Biochemist: This site on the peptide synthetase Nrp from Nonomuraea mixes exposed hydrophobic side chains with charges of both signs. How does a minibinder cover the former without stranding the latter away from water?

The target is: MKAEYEKEADRTAALVEIWREVLSPQDLDENSDLFEAGGTSMQVLEIVGRVSEVMDVDVRLRQIFEHTTPKSLSVFLGASQLKSRR

The starting binder is: SEIIDRYEYERDNTRRIITNERDGNDNTLTIEVFTDGRPVIKTEATVTVGGETFTFPVDEEGDIVYDRAEMRRFMRRFREVRRALQ

Predicted structure:
Amino acid sequence: MKAEYEKEADRTAALVEIWREVLSPQDLDENSDLFEAGGTSMQVLEIVGRVSEVMDVDVRLRQIFEHTTPKSLSVFLGASQLKSRR
Amino acid sequence: SEIIDRYEYERDNTRRIITNERDGNDNTLTIEVFTDGRPVIKTEATVTVGGETFTFPVDEEGDIVYDRAEMRRFMRRFREVRRALQ
Repeated sequence: MKAEYEKEADRTAALVEIWREVLSPQDLDENSDLFEAGGTSMQVLEIVGRVSEVMDVDVRLRQIFEHTTPKSLSVFLGASQLKSRR
Repeated sequence: SEIIDRYEYERDNTRRIITNERDGNDNTLTIEVFTDGRPVIKTEATVTVGGETFTFPVDEEGDIVYDRAEMRRFMRRFREVRRALQ
């Protein structure tokens, strides 16, 4: 994971931006569930690719499926002890 | 509409099914969640967007796996089609 996303707050803010970019509504926040916001499985796949590229992590579709909000995914990514570079 | 492809993967007592449906020239993936005991495993998943087909391997745990180059091509095409009203 890139060093700029090692802090949970920075990681969560970036995920909120990804949710907004992919799903389009601009008033999504860290607690917005992607499926409740109307996200499709193709958009979920896009989120997987976007998160992996932005943060340089290997995210699986199942992990997005199980952590459907920016906050919950942020917590999961931190807890999974992803490698980071300084 | 026609079901093109469905993925099912199970973890604990929860099974997720991703269904790819075609309506005319458009494809929509759908995720359905079940609490059930019957696993079904597929070896690869296909997504068609704007006439282009992208293939993602499915691992031994029933999760969609991707290589980043293929994912990047999918994301670019999907955004193009989404902007053009599918």

Structural biologist: It lays a helix and several loops against a mostly helical surface. All structures and outcomes here are computed, and none has been tested experimentally. Each round is compared with the template, the best design so far.

Biochemist: What does the binder substitution p.Tyr7His do?

Structural biologist: Tyr7, in a loop, has no steady target contact. The substitution is predicted to be advantageous and enters the template. His7 packs against target Phe35 and Phe65, suggesting that the smaller ring fits this aromatic patch better.

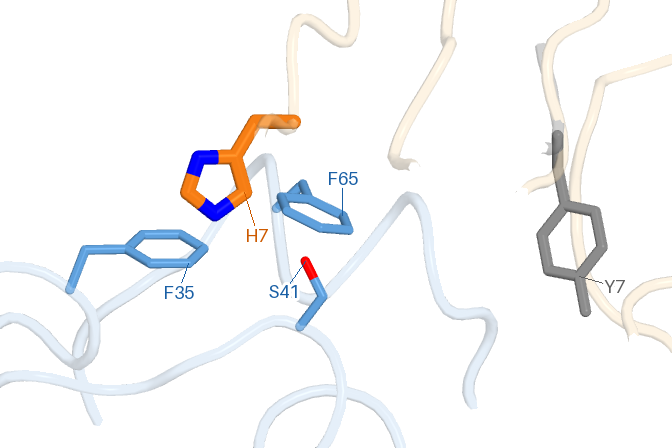
The substitution p.Tyr7His beside target Phe35, Ser41 and Phe65, with the old side chain gray, the new orange and target residues blue. Each close-up shows one of several predicted models, with close polar atoms joined by dashes; the text counts only contacts that most of the models share.

Biochemist: And p.Thr14Ile?

Structural biologist: This loop threonine also lacks a stable partner. The variant ranks about level, so the template stands. Isoleucine finds no partner either, presumably leaving its added hydrophobicity unused.

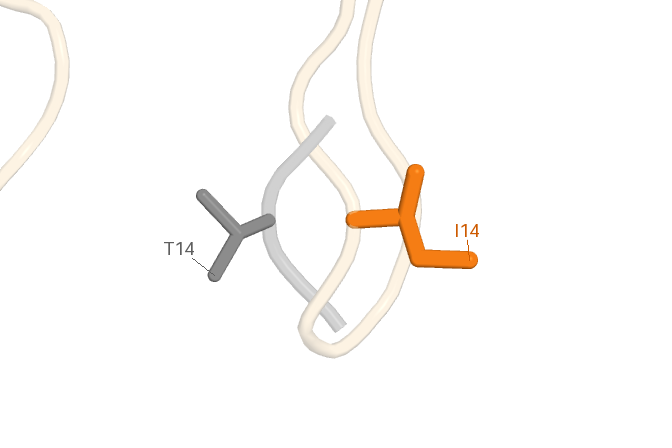
The substitution p.Thr14Ile, with no target residue near enough to draw.

Biochemist: What about p.Leu29Val with p.Asp59Glu?

Structural biologist: Both are in loops: Leu29 rests on target Ser41, while Asp59 holds nothing consistently. The pair ranks lower and is dropped. Val29 shifts to target Met42, Glu59 only grazes target Arg60, and binder Met71 leaves target Leu45. Looser packing may be responsible.

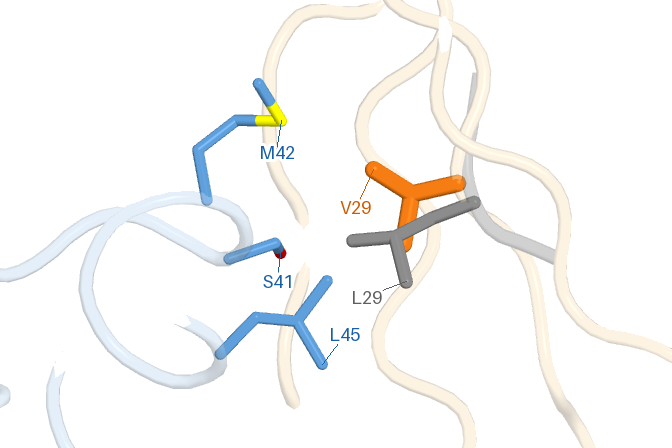
The substitution p.Leu29Val near target Ser41, Met42 and Leu45.

Biochemist: How do p.Phe56Leu and p.Phe78Tyr fare?

Structural biologist: Phe56, on a strand, covers target Leu45; Phe78, on the helix, meets target Met42, Gln43 and Glu46. Together the substitutions are predicted to be damaging, and the template stays. Leu56 hardly reaches target Leu45, and Tyr78 retains only target Met42, so the hydrophobic patch is probably less well covered.

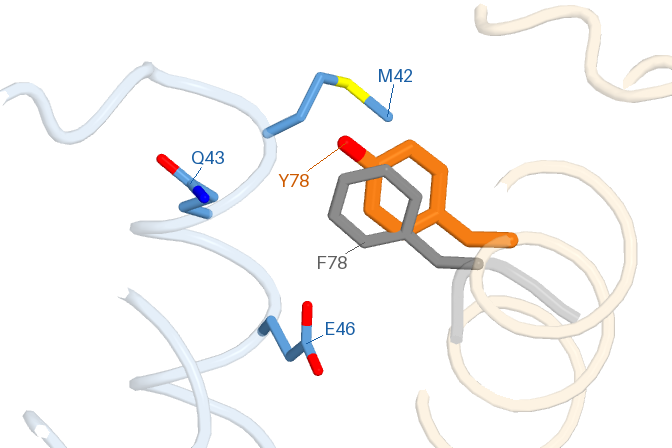
The substitution p.Phe78Tyr near target Met42, Gln43 and Glu46.

Biochemist: Suppose p.Phe78Tyr comes with p.Tyr66Met instead?

Structural biologist: Phe78 starts as before. Loop residue Tyr66 packs on target Val48 and hydrogen-bonds to target Ser52 and the backbone of target Val59. This combination ranks higher and becomes the template. Met66 merely brushes target Val48 and Ser52, while Tyr78 lies on target Met42 and Glu46. The contacts don't explain the gain, but Tyr78 can evidently be accommodated.

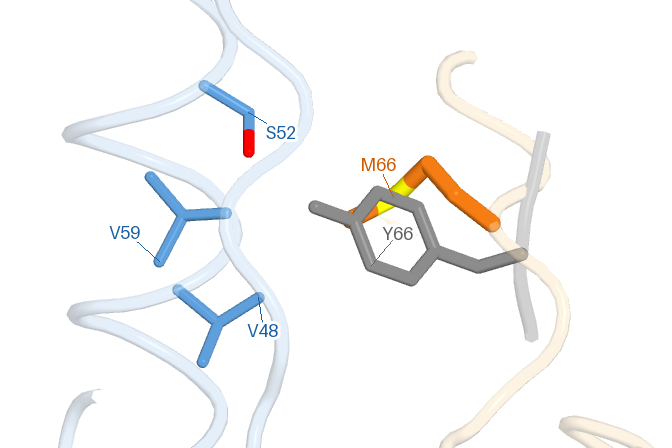
The substitution p.Tyr66Met near target Val48, Ser52 and Val59.

Biochemist: What happens with p.Pro57Asp and p.Met75Val?

Structural biologist: Pro57, in a loop, has no regular target contact; helical Met75 lies over target Glu46, Gly49 and Arg50. The pair is predicted to be advantageous, and both are kept. Asp57 stays uninvolved and Val75 keeps the same neighbors. Binder Ile18 gains target Leu61 and binder Met66 gains target Asp58, so the binder may settle differently, through either substitution.

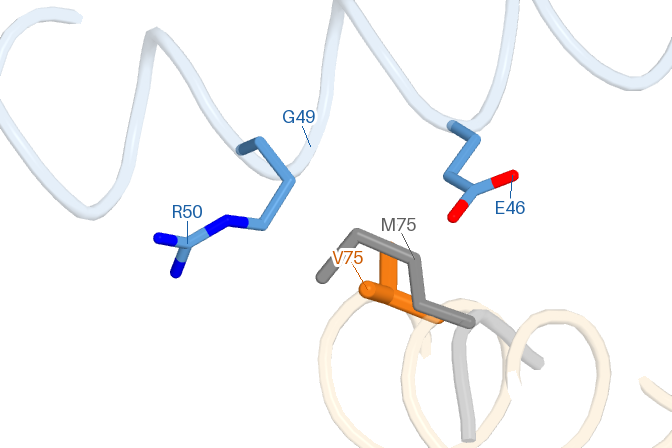
The substitution p.Met75Val near target Glu46, Gly49 and Arg50.

Biochemist: And p.Gln86Leu, at the C terminus?

Structural biologist: Gln86 just skims target Ser24. Leucine is predicted to be tolerated, without displacing the template. It makes no lasting contact, and the original touch probably contributes little.

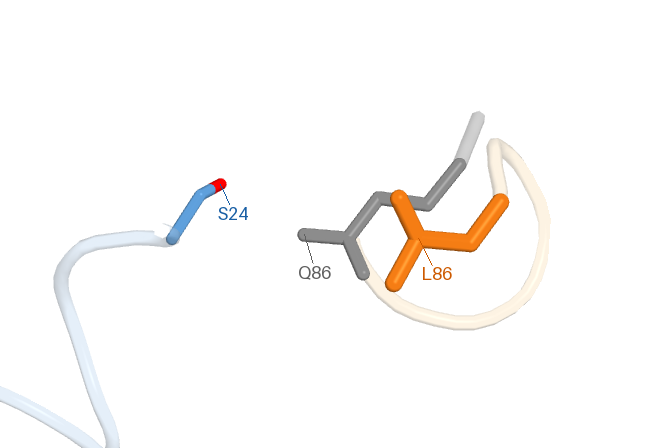
The substitution p.Gln86Leu near target Ser24.

Biochemist: What of p.Glu61Asp with p.Phe74Ile?

Structural biologist: Loop residue Glu61 forms a salt bridge with target Arg62, and helical Phe74 packs against target Met42, Leu45 and Glu46. The variant ranks far lower and is discarded. Neither replacement holds onto the target. Both likely fall short of their partners, though their effects can't be separated.

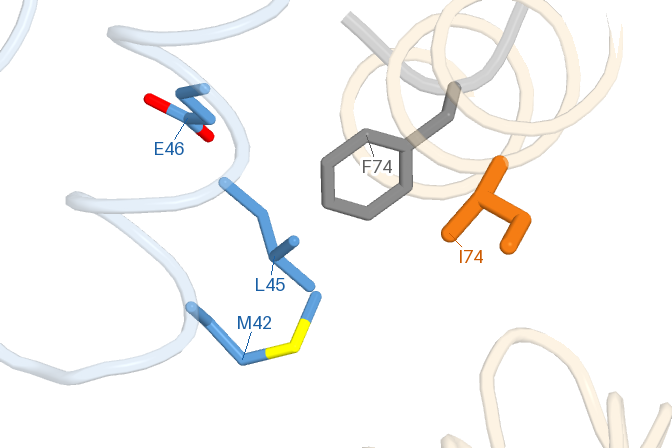
The substitution p.Phe74Ile near target Met42, Leu45 and Glu46.

Biochemist: How about p.Asp5Leu with p.Asp63Tyr?

Structural biologist: Both are loop aspartates. Asp5 touches target Thr40 and hydrogen-bonds to target Ser41. Asp63 forms salt bridges with target Arg60 and Arg62 and hydrogen-bonds to the latter's backbone. Replacing them is predicted to be severely damaging, so both stay. No reliable pose emerges, so new contacts can't be read; the loss of polar anchors is a plausible cause.

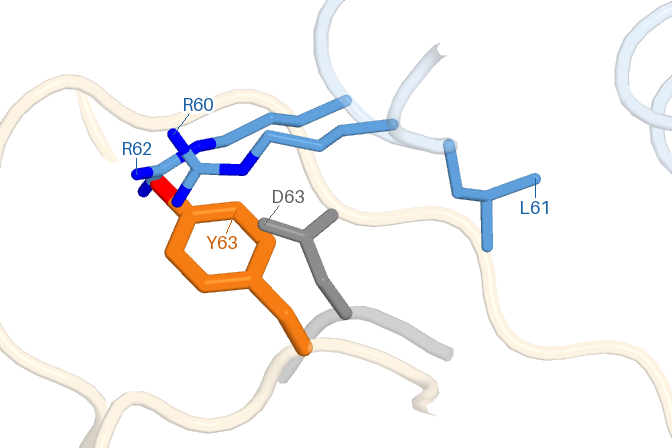
The substitution p.Asp63Tyr, laid onto the template's pose, near target Arg60, Leu61 and Arg62.

Biochemist: What does p.Tyr9Ile do?

Structural biologist: Tyr9, in a loop, leans on target Arg62 and Phe65. The ranking hardly moves, and tyrosine remains. Ile9 keeps only target Phe65, suggesting that hydrophobic contact there is enough.

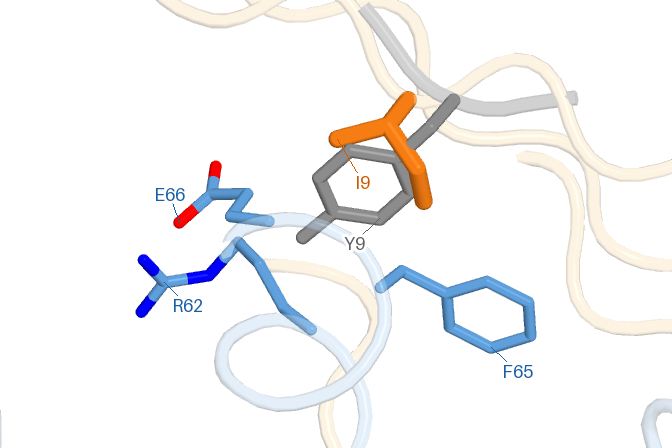
The substitution p.Tyr9Ile near target Arg62, Phe65 and Glu66.

Biochemist: And p.Arg68Gln with p.Tyr78Lys, both on the helix?

Structural biologist: Arg68 pairs with target Glu53, Asp56 and Asp58 and hydrogen-bonds to the backbone of target Ser52; Tyr78 covers target Met42 and Glu46. The pair is predicted to be tolerated, though it isn't adopted. Gln68 disengages, and Lys78 touches only target Glu46. Exposed salt bridges may be worth little against competing water, or new contacts, such as binder Arg82 with target Glu21, may compensate.

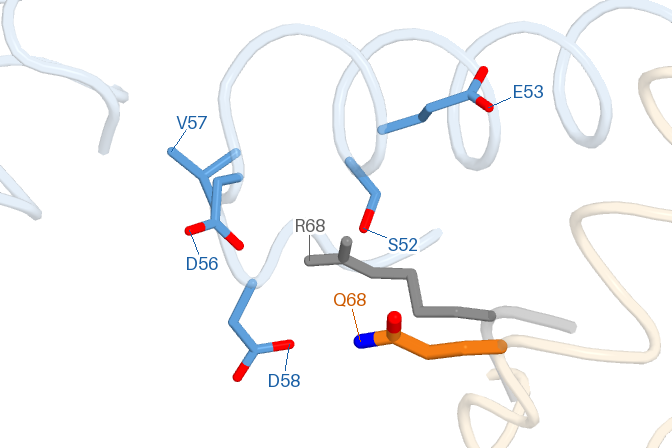
The substitution p.Arg68Gln near target Ser52, Glu53, Asp56 and Asp58.

Biochemist: What about p.Asp63Ser alone?

Structural biologist: Asp63 engages target Arg60 and Arg62, including the latter's backbone. Serine ranks lower and is rejected. It preserves the backbone hydrogen bond but neither salt bridge, which points to a role for the negative charge.

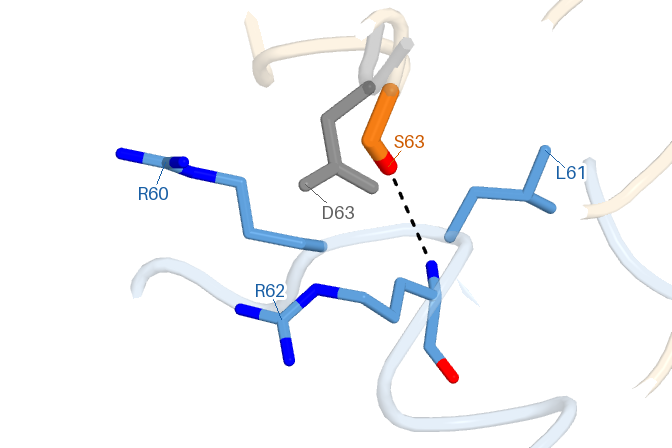
The substitution p.Asp63Ser near target Arg60, Leu61 and Arg62.

Biochemist: How do p.Tyr9Glu and p.Arg82Lys compare with the template?

Structural biologist: Tyr9 rests on target Arg62 and Phe65. Helical Arg82 pairs with target Glu46, touches target Val22 and Gln43, and hydrogen-bonds to the valine's backbone. The predicted effect is damaging, and neither is kept. Lys82 retains the polar links but loses the packing, Glu9 has no steady partner, and binder Asp5 releases target Ser41. Glutamate may suit target Phe65 poorly, but the lysine could also contribute.

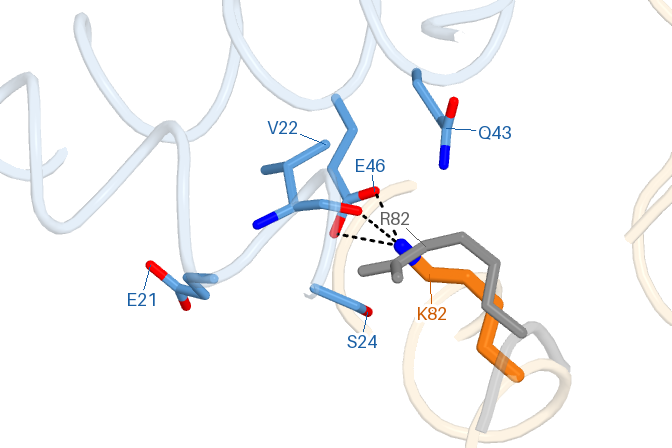
The substitution p.Arg82Lys near target Val22, Gln43 and Glu46.

Biochemist: And p.Asp63Ala?

Structural biologist: Again the aspartate starts with its salt bridges and backbone hydrogen bond. Alanine ranks far lower, leaving the template unchanged. It only packs on target Arg60. Since serine costs less, the hydrogen bond to the backbone of target Arg62 probably matters alongside the charge.

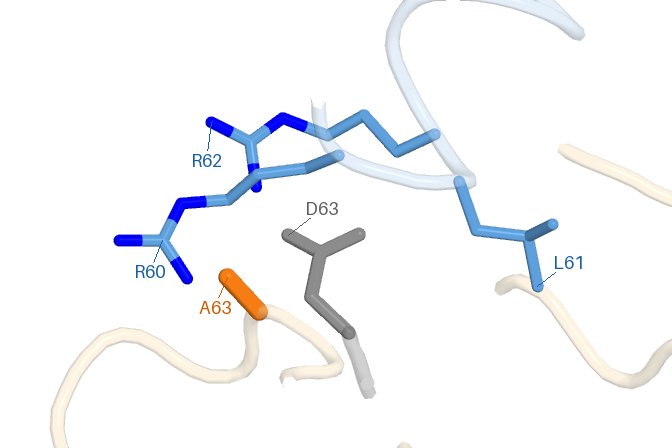
The substitution p.Asp63Ala near target Arg60, Leu61 and Arg62.

Biochemist: What follows from p.Phe74Lys?

Structural biologist: The ring sits on target Met42, Leu45 and Glu46. Lysine is predicted to be strongly damaging, so phenylalanine stays. Lys74 makes no persistent contact, even with that glutamate. Isoleucine also loses touch here, so the patch seems to need a broad hydrophobic face.

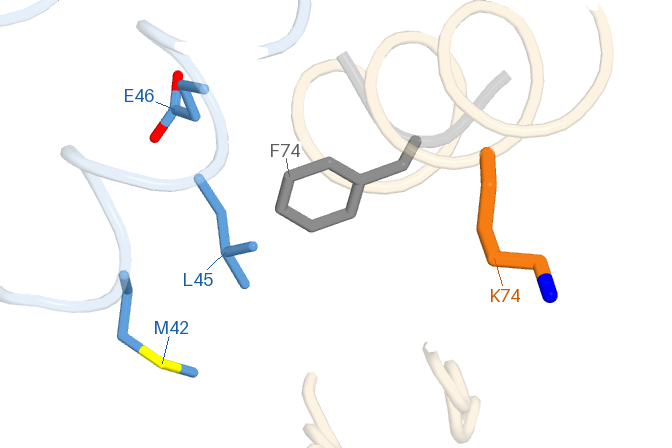
The substitution p.Phe74Lys near target Met42, Leu45 and Glu46.

Biochemist: What about p.Thr43Arg with p.Asp63Glu?

Structural biologist: Thr43, in a loop, has no steady target partner, while Asp63 holds target Arg60 and Arg62. The variant ranks higher and is the new template. Arg43 makes no stable contact. Glu63 keeps the salt bridge to target Arg62, though not to Arg60, and hydrogen-bonds to the backbones of target Leu61 and Arg62. Its extra reach plausibly helps, although an indirect effect of Arg43 can't be excluded.

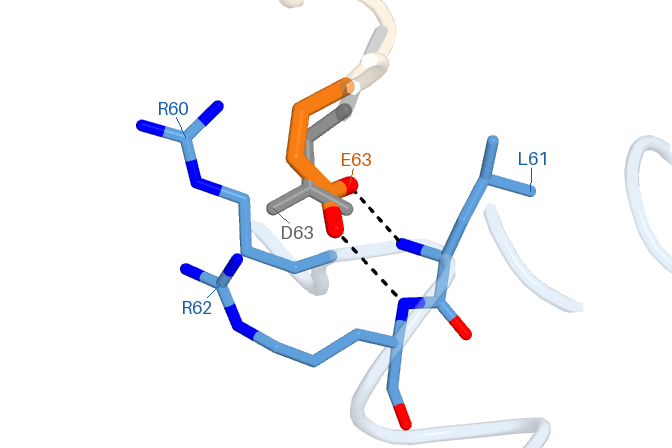
The substitution p.Asp63Glu near target Arg60, Leu61 and Arg62.

Biochemist: And p.Arg11Asn with p.Met66Arg, both in loops?

Structural biologist: Arg11 pairs with target Glu66 but sits near the like charge of target Arg62; Met66 touches target Asp58. The combination ranks lower and is set aside. Asn11 hydrogen-bonds to target Arg62 and Glu66, and Arg66 pairs with target Asp58. These look favorable, but binder Arg68 loses target Ser52, perhaps because the neighboring arginines compete.

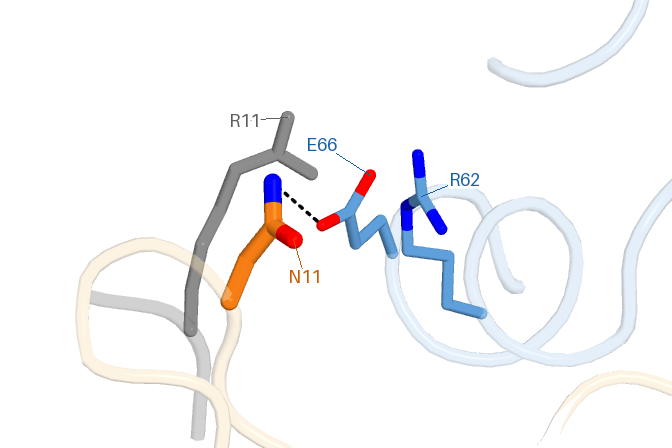
The substitution p.Arg11Asn near target Arg62 and Glu66.

Biochemist: What do p.Glu63Gln and p.Gln86Phe do?

Structural biologist: Glu63 grips the target's Leu61 and Arg62 backbone and pairs with that arginine; Gln86 now has no steady contact. Heavy damage is predicted, and the template holds. Phe86 stays unengaged, while Gln63 loses the salt bridge and the hydrogen bond to target Leu61. The missing charge is the likelier cause, though it isn't isolated.

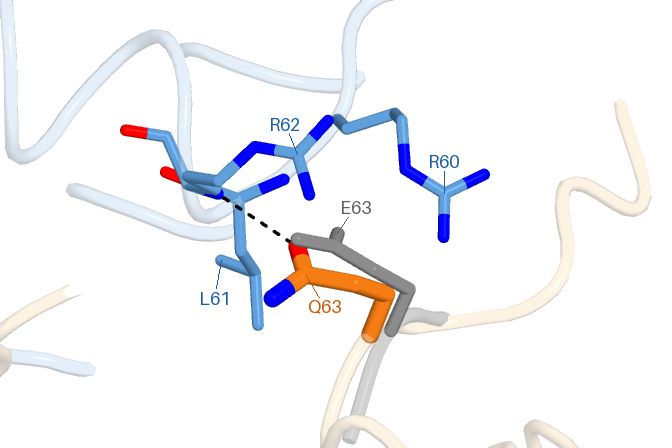
The substitution p.Glu63Gln near target Arg60, Leu61 and Arg62.

Biochemist: And p.Glu63Trp with p.Tyr78Ser?

Structural biologist: Glu63 makes those same polar links, and Tyr78 covers target Met42 and Glu46. This pair ranks lower and isn't retained. Trp63 packs on target Leu61, Arg62 and Phe65 without hydrogen bonding, binder His7 loses target Phe65, and Ser78 loses target Met42. Added bulk apparently doesn't make up for these losses.

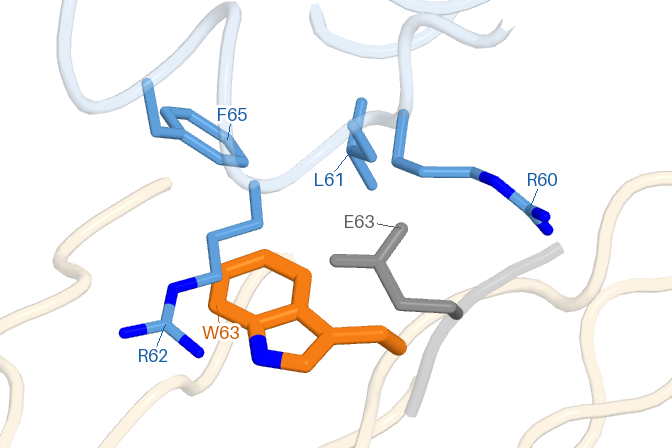
The substitution p.Glu63Trp near target Arg60, Leu61, Arg62 and Phe65.

Biochemist: Which design comes out best?

Structural biologist: The template carrying p.Tyr7His, p.Thr43Arg, p.Pro57Asp, p.Asp63Glu, p.Tyr66Met, p.Met75Val and p.Phe78Tyr. It ranks far higher than the start, with a confidently predicted interface.

Its sequence is: SEIIDRHEYERDNTRRIITNERDGNDNTLTIEVFTDGRPVIKREATVTVGGETFTFDVDEEGEIVMDRAEMRRFVRRYREVRRALQ

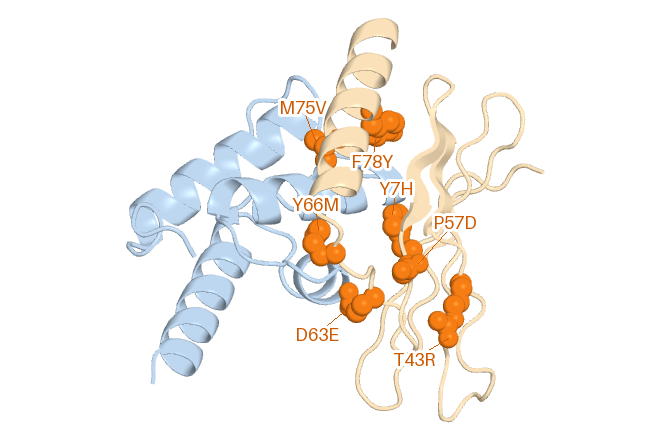
The final complex, target pale blue and binder pale orange, with side chains that differ from the start as orange spheres.

Biochemist: So what does this target want from a binder?

Structural biologist: The predictions favor an acidic residue at binder position 63, reaching target Arg62 and the adjacent backbone, and a large hydrophobic ring at 74, over target Met42 and Leu45. They favor histidine over tyrosine at 7, against target Phe35 and Phe65. Less certainly, they support a hydrophobic side chain at 9, Phe56 on target Leu45, and Asp5 hydrogen-bonding to target Ser41. Binder positions 14 and 86 look more forgiving, and extra salt bridges around target Asp58 bring no evident benefit. The main things to avoid are neutralizing position 63 and replacing the ring at 74 with a smaller or charged side chain.